# Side-chain requirements for a nanobody against a bacterial nucleotidyl transferase domain

A helical surface that mixes leucines and aromatic rings with charged and amide side chains poses a problem of balance: a binder must cover nonpolar carbon without depriving the neighbouring polar groups of partners. The site considered here is such a surface, on a bacterial polymerase nucleotidyl transferase domain-containing protein.

Target sequence: MATDSKGKSPHGYKDLPGDTQEIISALRQNLPRLKCDYHVGNIQVFGSFLRGGRESANDLDLLVEFVKTPSLLAFIALENHLSDLLGIKVDLVMKDALKPAIGERILKEAVSL

Starting nanobody: EVQLQASGGGLVQPGGSLRLSCAASGIILSHYIKSWYRQAPGKQREVVATIAVLGRTKYQDSVEGRFTISRDMAKNTVYLQMNSLKPEDTAVYFCNADTGPAGGENYWGQGTQVTVSS

Here is the predicted structure of the unmutated complex.
Amino acid sequence: MATDSKGKSPHGYKDLPGDTQEIISALRQNLPRLKCDYHVGNIQVFGSFLRGGRESANDLDLLVEFVKTPSLLAFIALENHLSDLLGIKVDLVMKDALKPAIGERILKEAVSL
Amino acid sequence: EVQLQASGGGLVQPGGSLRLSCAASGIILSHYIKSWYRQAPGKQREVVATIAVLGRTKYQDSVEGRFTISRDMAKNTVYLQMNSLKPEDTAVYFCNADTGPAGGENYWGQGTQVTVSS
Repeated sequence: MATDSKGKSPHGYKDLPGDTQEIISALRQNLPRLKCDYHVGNIQVFGSFLRGGRESANDLDLLVEFVKTPSLLAFIALENHLSDLLGIKVDLVMKDALKPAIGERILKEAVSL
Repeated sequence: EVQLQASGGGLVQPGGSLRLSCAASGIILSHYIKSWYRQAPGKQREVVATIAVLGRTKYQDSVEGRFTISRDMAKNTVYLQMNSLKPEDTAVYFCNADTGPAGGENYWGQGTQVTVSS
């Protein structure tokens, strides 16, 4: 039985794969720079990488909220920066761009930083 | 205070091997892109190998197949195993921990000399 923690999601941190925990730790350390340089408000991890790590997915799905909507170039730059840092293809998704039906399912599973 | 301590350099004959180590204090290396760079006299510093947060590696063409970057995150250390060394590998080698160009952190270690000579 998975042990809940006081993490930022209902699923808890310690139940996640080791590489998923490593990704979250690296993103948390970088979050102040991302907020400053890209106007990031929040980042969440979702999708198959969240549940099974590298063995379950070739891509990392990240949900992002911005304090100020970025230009397309800035959005792509952020996605590429995260891909290089983490060593995996990052699929960056704006939370405001989610379609309602898909959005509900994603938000139920997503783990916040 | 952040410190990257590179070691393991020396004098070696062509075809020989060396293992470089870079131990970090003041940061958690697993959160960074870890790299080895080298600089020969009179030349620009160049990247030799990188290893990202999830362990994906990249190598300069001239060293691929001969050098292996690796990490031991319990020891907060990154390594460069250098095999089949050639005289053109002679350089000062530096370790680097970096989070990227977007206002991120960028730390350099002291250099360690590698000399490949008969």

Every structure and outcome below reflects a computed view of the interface, not a laboratory measurement. Numbering is sequential along each chain and follows no antibody scheme.

Initially, binder H31 and Y32 in CDR1 hydrogen-bond to target Q29. In CDR2, V53 and L54 pair their backbones with target L85 and L86, while in CDR3, T99 and A102 rest against target N30 and Y38, respectively. Each trial modifies the best design so far, called the working design.

## Trial 1: G100->L

Introduced into the binder, G100->L gives a greatly improved predicted affinity. Glycine only grazes target H81, whereas leucine lies against target L34, Y38 and H81, probably burying nonpolar surface that glycine leaves uncovered. Binder K58 gains a salt bridge with target D84, and binder P101 meets target H81, which loses its backbone hydrogen bond with binder T99. The substitution is carried forward.

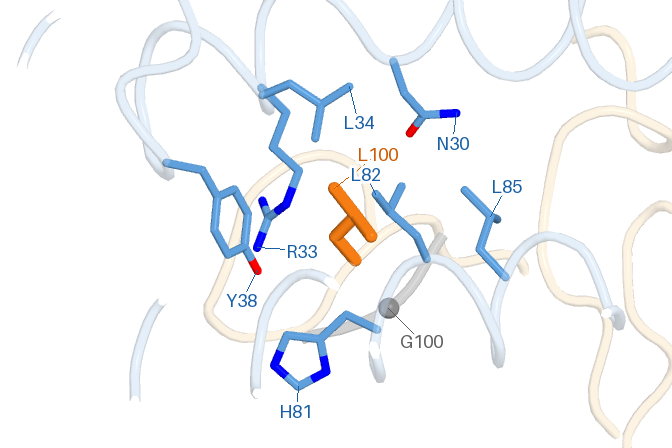
G100->L, with the old residue gray and the new orange, among target residues in blue, including L34, Y38 and H81. The close-ups each come from a single predicted structure, whose polar contacts are dashed; the description keeps to bonds found in a majority of the models.

## Trial 2: T99->V/L100->G

The modelled interaction of the T99->V/L100->G variant loses much strength against the working design. Valine keeps threonine's contact with target N30 and recovers the backbone hydrogen bond to target H81, but the leucine's packing disappears. Reversing the previous gain is the likeliest cause, and the pair is discarded.

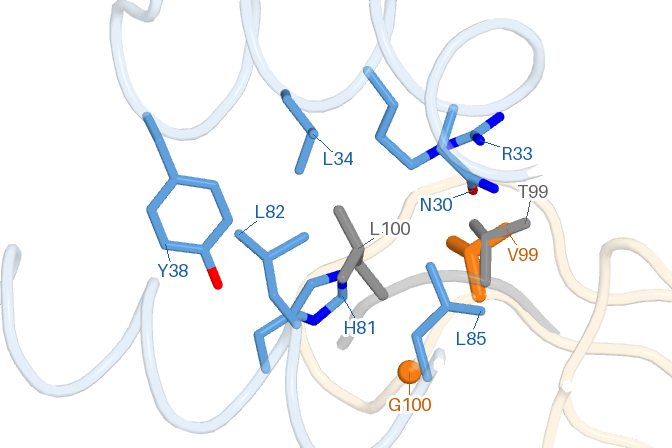
T99->V/L100->G beside target N30, L34, Y38 and H81.

## Trial 3: V53->Y/T99->Y

Relative to the working design, V53->Y/T99->Y is predicted to bind far worse. Binder V53 normally fits against target A26, L85 and L86, and binder T99 against target N30. The variant cannot be placed reliably, so crowding by either aromatic ring is only a conjecture. Neither is kept.

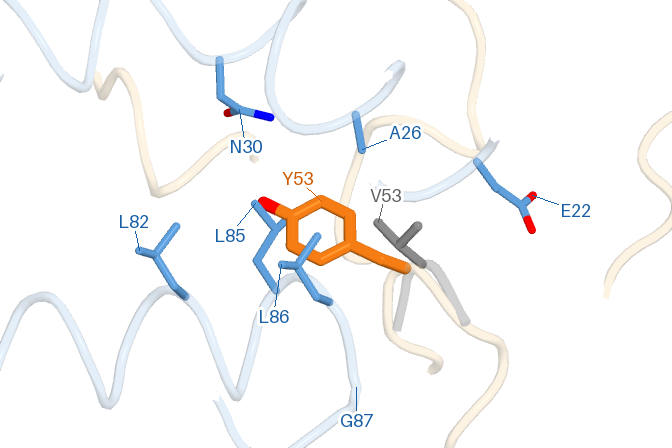
V53->Y laid onto the earlier design's pose, near target A26, L85 and L86.

## Trial 4: T99->E/L100->S

For T99->E/L100->S, the prediction is greatly weakened binding, and the working design stands. No dependable arrangement of the complex emerges. Serine is probably too small and polar to replace leucine against target L34 and Y38, although the new charge at binder position 99 may also contribute.

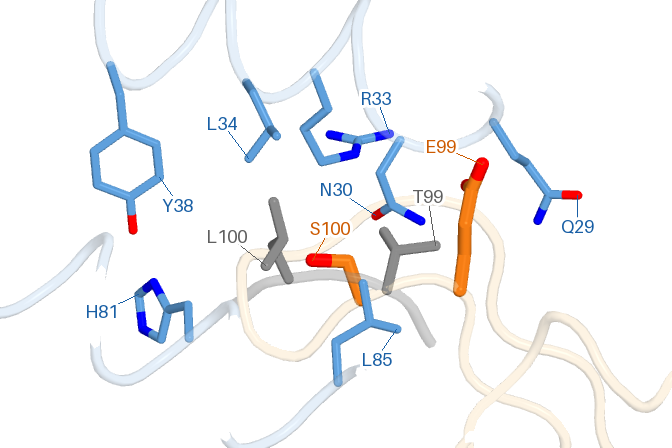
T99->E/L100->S with target N30, R33, L34 and Y38.

## Trial 5: H31->L/T99->N

Introducing H31->L/T99->N conserves the predicted affinity. Leucine covers target S25, A26 and Q29 as histidine does, but both CDR1 hydrogen bonds to that glutamine vanish. The new asparagine bonds to target Q29 and N30, and binder L100 adds a backbone bond to the latter. Gains and losses may cancel, and the pair is not adopted.

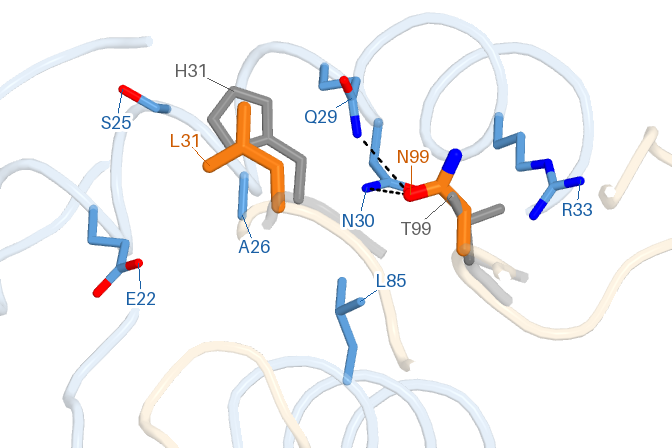
H31->L/T99->N near target S25, A26, Q29 and N30.

## Trial 6: T99->E/G104->T

The computed interaction of the T99->E/G104->T variant is far weaker than that of the working design. Glutamate forms a salt bridge with target R33, while the new threonine finds no stable contact. Meanwhile, binder H31, K58 and L100 lose interactions with target Q29, D84 and L34, respectively. One new ion pair apparently cannot repay these losses, and both substitutions are dropped.

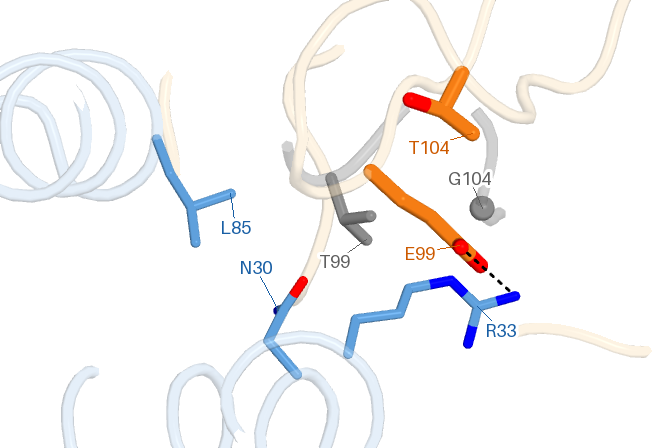
T99->E/G104->T with target N30, R33 and L85.

## Trial 7: D98->N/A102->P

Relative to the working design, D98->N/A102->P is expected to bind better. Both positions touch the target only lightly, before and after, but their neighbours change. Binder P101 gains a backbone hydrogen bond to target Y38, and binder L100 exchanges target Y38 for L82, although binder K58 loses its salt bridge.

A second proline may stiffen CDR3 in a useful shape, and removing a negative charge may suit a site with several acidic residues. The effects cannot be separated, and both substitutions are carried forward.

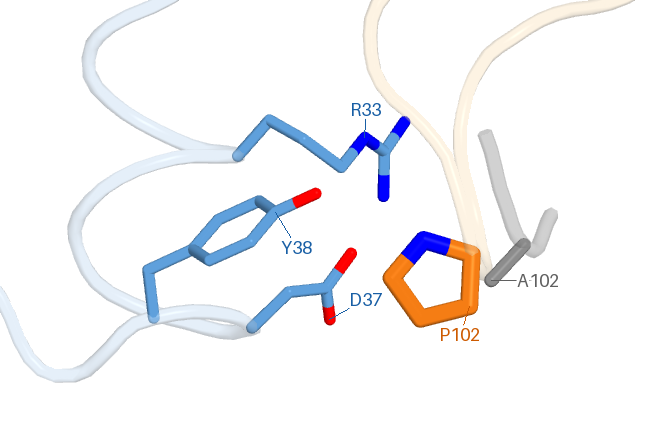
A102->P beside target R33, D37 and Y38.

## Trial 8: I33->L/T99->G

With I33->L/T99->G, predicted binding improves on the working design. Both positions loosen their own contacts, binder residue 33 with target D84 and L85, and binder residue 99 with target N30. However, binder L100 gains packing against target R33 and Y38 and a backbone hydrogen bond to target N30, while binder G103 loses one to target R33.

Glycine's backbone freedom may let the adjacent leucine settle more fully, though I33->L could share the credit. Both enter the working design.

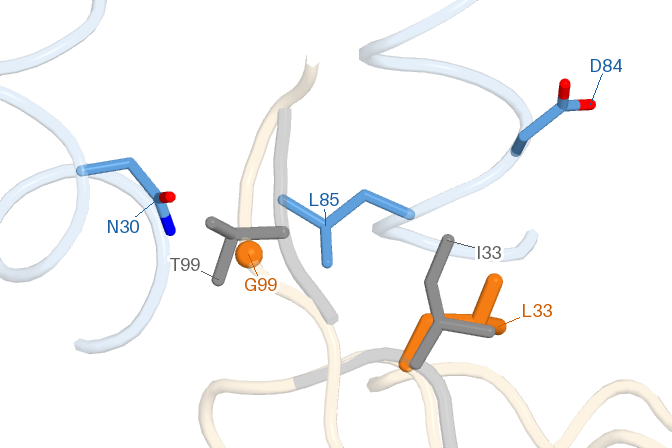
I33->L/T99->G with target N30, D84 and L85.

## Trial 9: L54->F

Placed in the binder, L54->F compromises the predicted affinity. Leucine contacts target D19, I23, F49, R54 and I88. Phenylalanine preserves the backbone pairing with target L86 but loses target F49 and I88, along with a backbone hydrogen bond to target R54. A branched side chain seems to fit here better than a flat ring, so leucine stays.

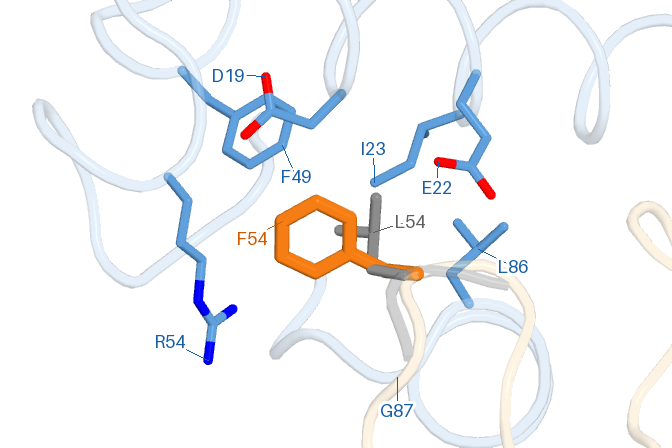
L54->F among target D19, I23, F49 and R54.

## Trial 10: N98->F/G104->A

The modelled interaction of the N98->F/G104->A variant keeps the strength of the working design. Phenylalanine, like asparagine, merely brushes target L85, and alanine gives up glycine's faint contact with target R33. Added nonpolar bulk presumably earns little where it is not buried against the target. The pair is set aside.

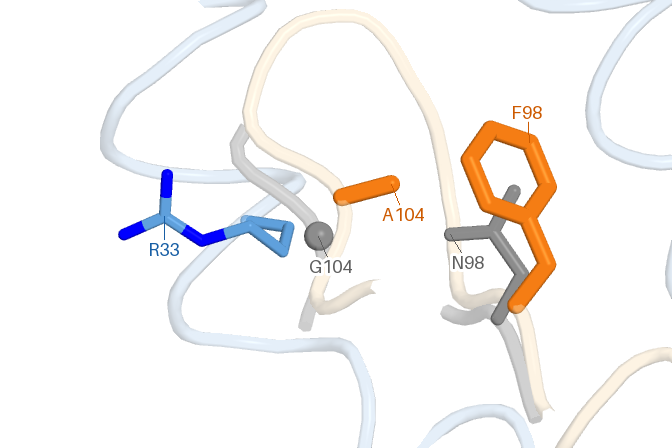
N98->F/G104->A with target R33.

## Trial 11: V53->M/P101->N

Compared with the working design, V53->M/P101->N is predicted to bind far worse and is rejected. With no trustworthy pose, the new contacts are unknown. Methionine may be too long for valine's place beside target A26 and L85, or losing the proline next to target H81 may loosen CDR3.

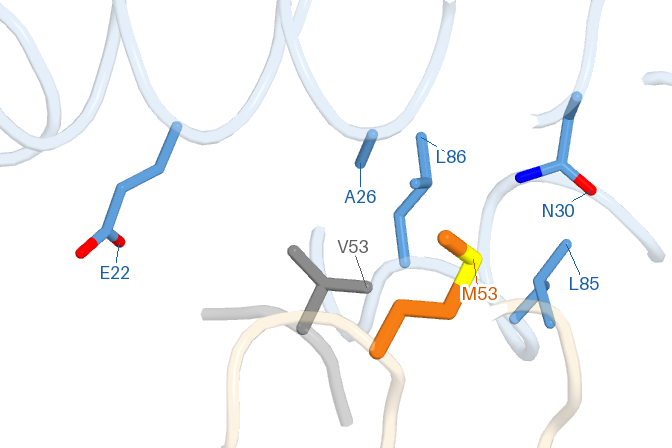
V53->M near target E22, A26, L85 and L86.

## Trial 12: P102->F

For P102->F, the computed outcome is weaker binding. In the working design, this proline now rests against target D37 and Y38. Phenylalanine scarcely reaches either, and binder G103 loses its backbone hydrogen bond to target D37. This suggests that loop shape matters more here than side-chain size, and proline is retained.

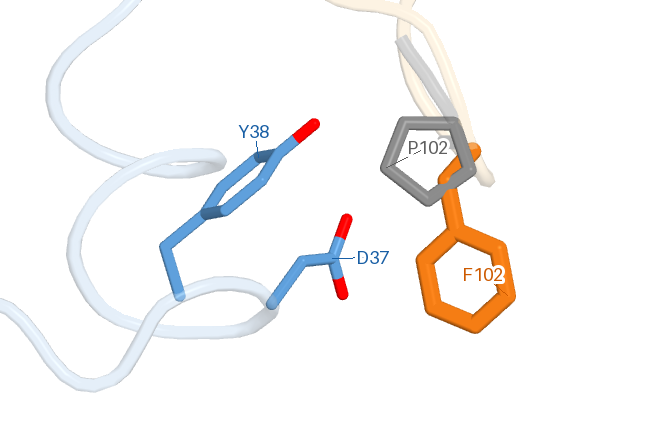
P102->F beside target D37 and Y38.

## Trial 13: P101->K

Introduced alone, P101->K leaves the predicted affinity about the same. Lysine preserves the packing against target H81 and the backbone hydrogen bond to target Y38, and adds another to the histidine. Because these bonds use the main chain, side-chain identity may matter little. The working design keeps P101.

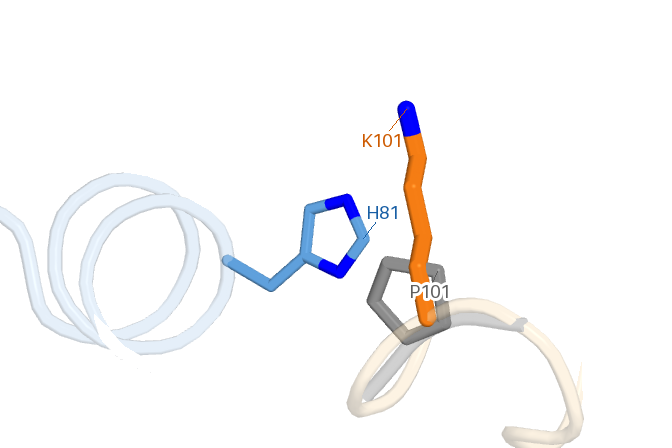
P101->K against target H81.

## Trial 14: P101->K/P102->F

The predicted interaction of the P101->K/P102->F variant falls far below that of the working design. Lysine forms a salt bridge with target D84, but the backbone bond to target Y38 passes from binder residue 101 to 102, which now lies against target H81. Binder L100 loses target L85, and binder G103 loses its bond to target D37.

The pair fares worse than either substitution alone, suggesting that one proline partly holds the loop when the other is removed. Both prolines stay.

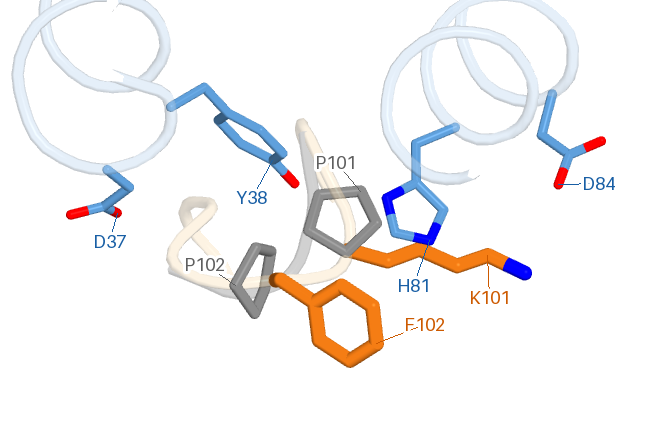
P101->K/P102->F with target D37, Y38, H81 and D84.

## Trial 15: S30->P/R56->K

Relative to the working design, S30->P/R56->K is expected to bind about equally well. Proline, like serine, only skims target E22, and lysine replaces arginine against target G87 with the same charge. Binder H31 gains a hydrogen bond to target Q29 as binder V53 loses contact with target E22. The pair is not carried forward.

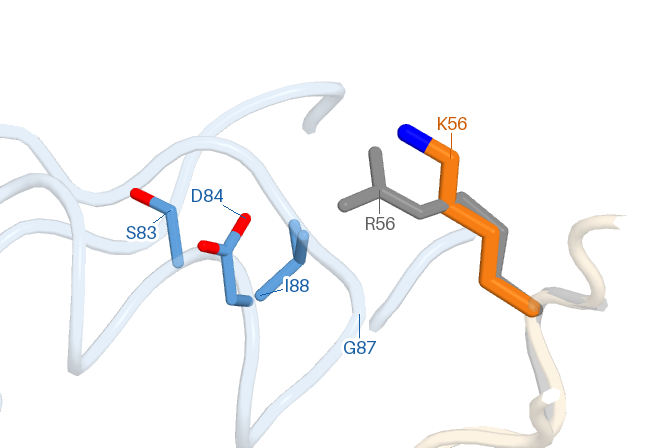
R56->K near target D84, G87 and I88.

## Trial 16: L54->D/L100->H

The prediction for L54->D/L100->H is much weaker binding, so the working design is unchanged. The variant has no credible bound geometry. Both extensively packed leucines become polar, and burying aspartate near target I23 and F49, or histidine near target L34 and L82, is plausibly costly.

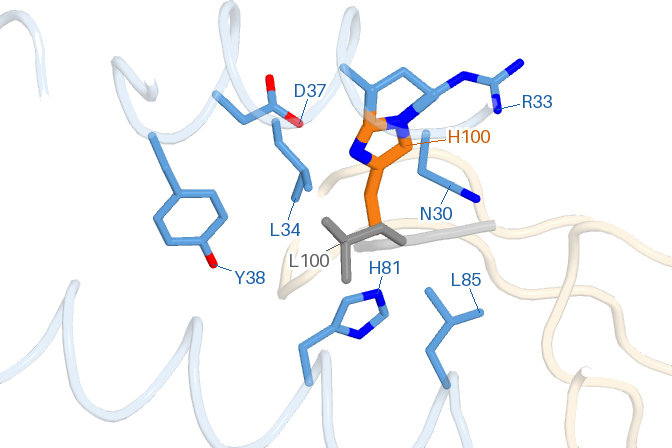
L100->H among target N30, L34, Y38 and H81.

## Trial 17: A52->I/P102->N

Introduced together, A52->I/P102->N severely compromises the predicted affinity, and neither is kept. No reliable pose is available to explain the loss. Binder A52 lies just at the surface of target residues 84 to 87, where isoleucine might obstruct the neighbouring backbone pairing, while asparagine removes the proline that meets target D37 and Y38.

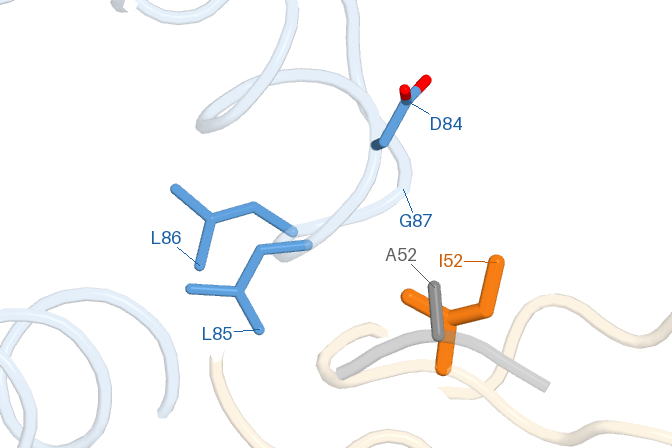
A52->I beside target D84, L85, L86 and G87.

## Trial 18: H31->T

The computed interaction of the H31->T variant roughly matches that of the working design. Threonine keeps contact with target S25 and A26 but no longer reaches target Q29, so that part of histidine's packing appears dispensable. The substitution is not adopted.

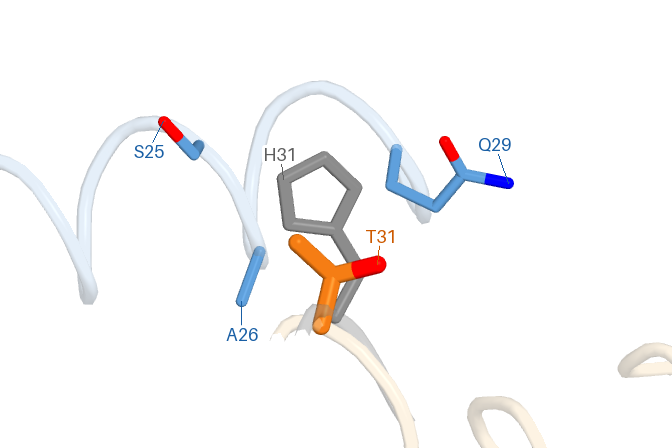
H31->T with target S25, A26 and Q29.

## The resulting design and the preferences of the site

The best design overall emerges from trial 8 and carries I33->L/D98->N/T99->G/G100->L/A102->P. It is predicted to bind far better than the starting nanobody, through a confidently modelled interface.

Final sequence: EVQLQASGGGLVQPGGSLRLSCAASGIILSHYLKSWYRQAPGKQREVVATIAVLGRTKYQDSVEGRFTISRDMAKNTVYLQMNSLKPEDTAVYFCNANGLPPGGENYWGQGTQVTVSS

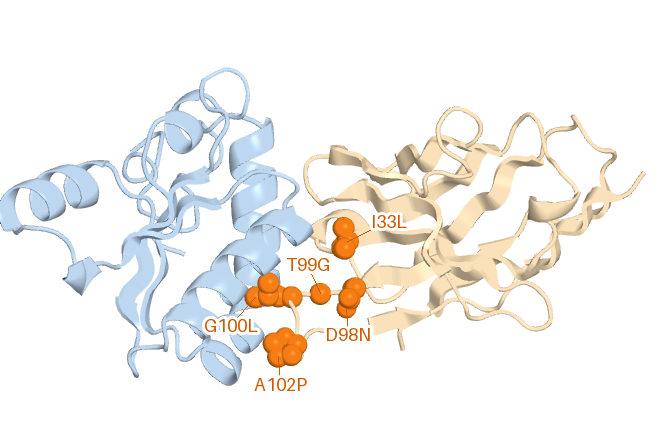
The final complex, with the target pale blue, the binder pale orange and side chains that differ from the start as orange spheres.

The predictions favor two aliphatic anchors on the binder. L100 lies among target L34, Y38, H81, L82 and L85, and binder L54 reaches target I23, F49 and I88, with a compact V53 beside it. Main-chain hydrogen bonds secure both regions, joining CDR2 to target L85 and L86, and CDR3 to target N30, D37 and Y38. Proline is preferred at binder position 102, and glycine at 99 accompanies the fullest packing of the adjacent leucine. Binder Y32 adds a hydrogen bond to target Q29, and framework R71 a salt bridge with target E22.

Binder positions 30, 31, 56 and 98 appear tolerant. The predictions disfavor phenylalanine at 54 or 102 and the loss of both CDR3 prolines. On the less certain evidence of paired substitutions, they also disfavor polar anchors, larger residues at 52 or 53, and salt bridges gained at the expense of leucine packing.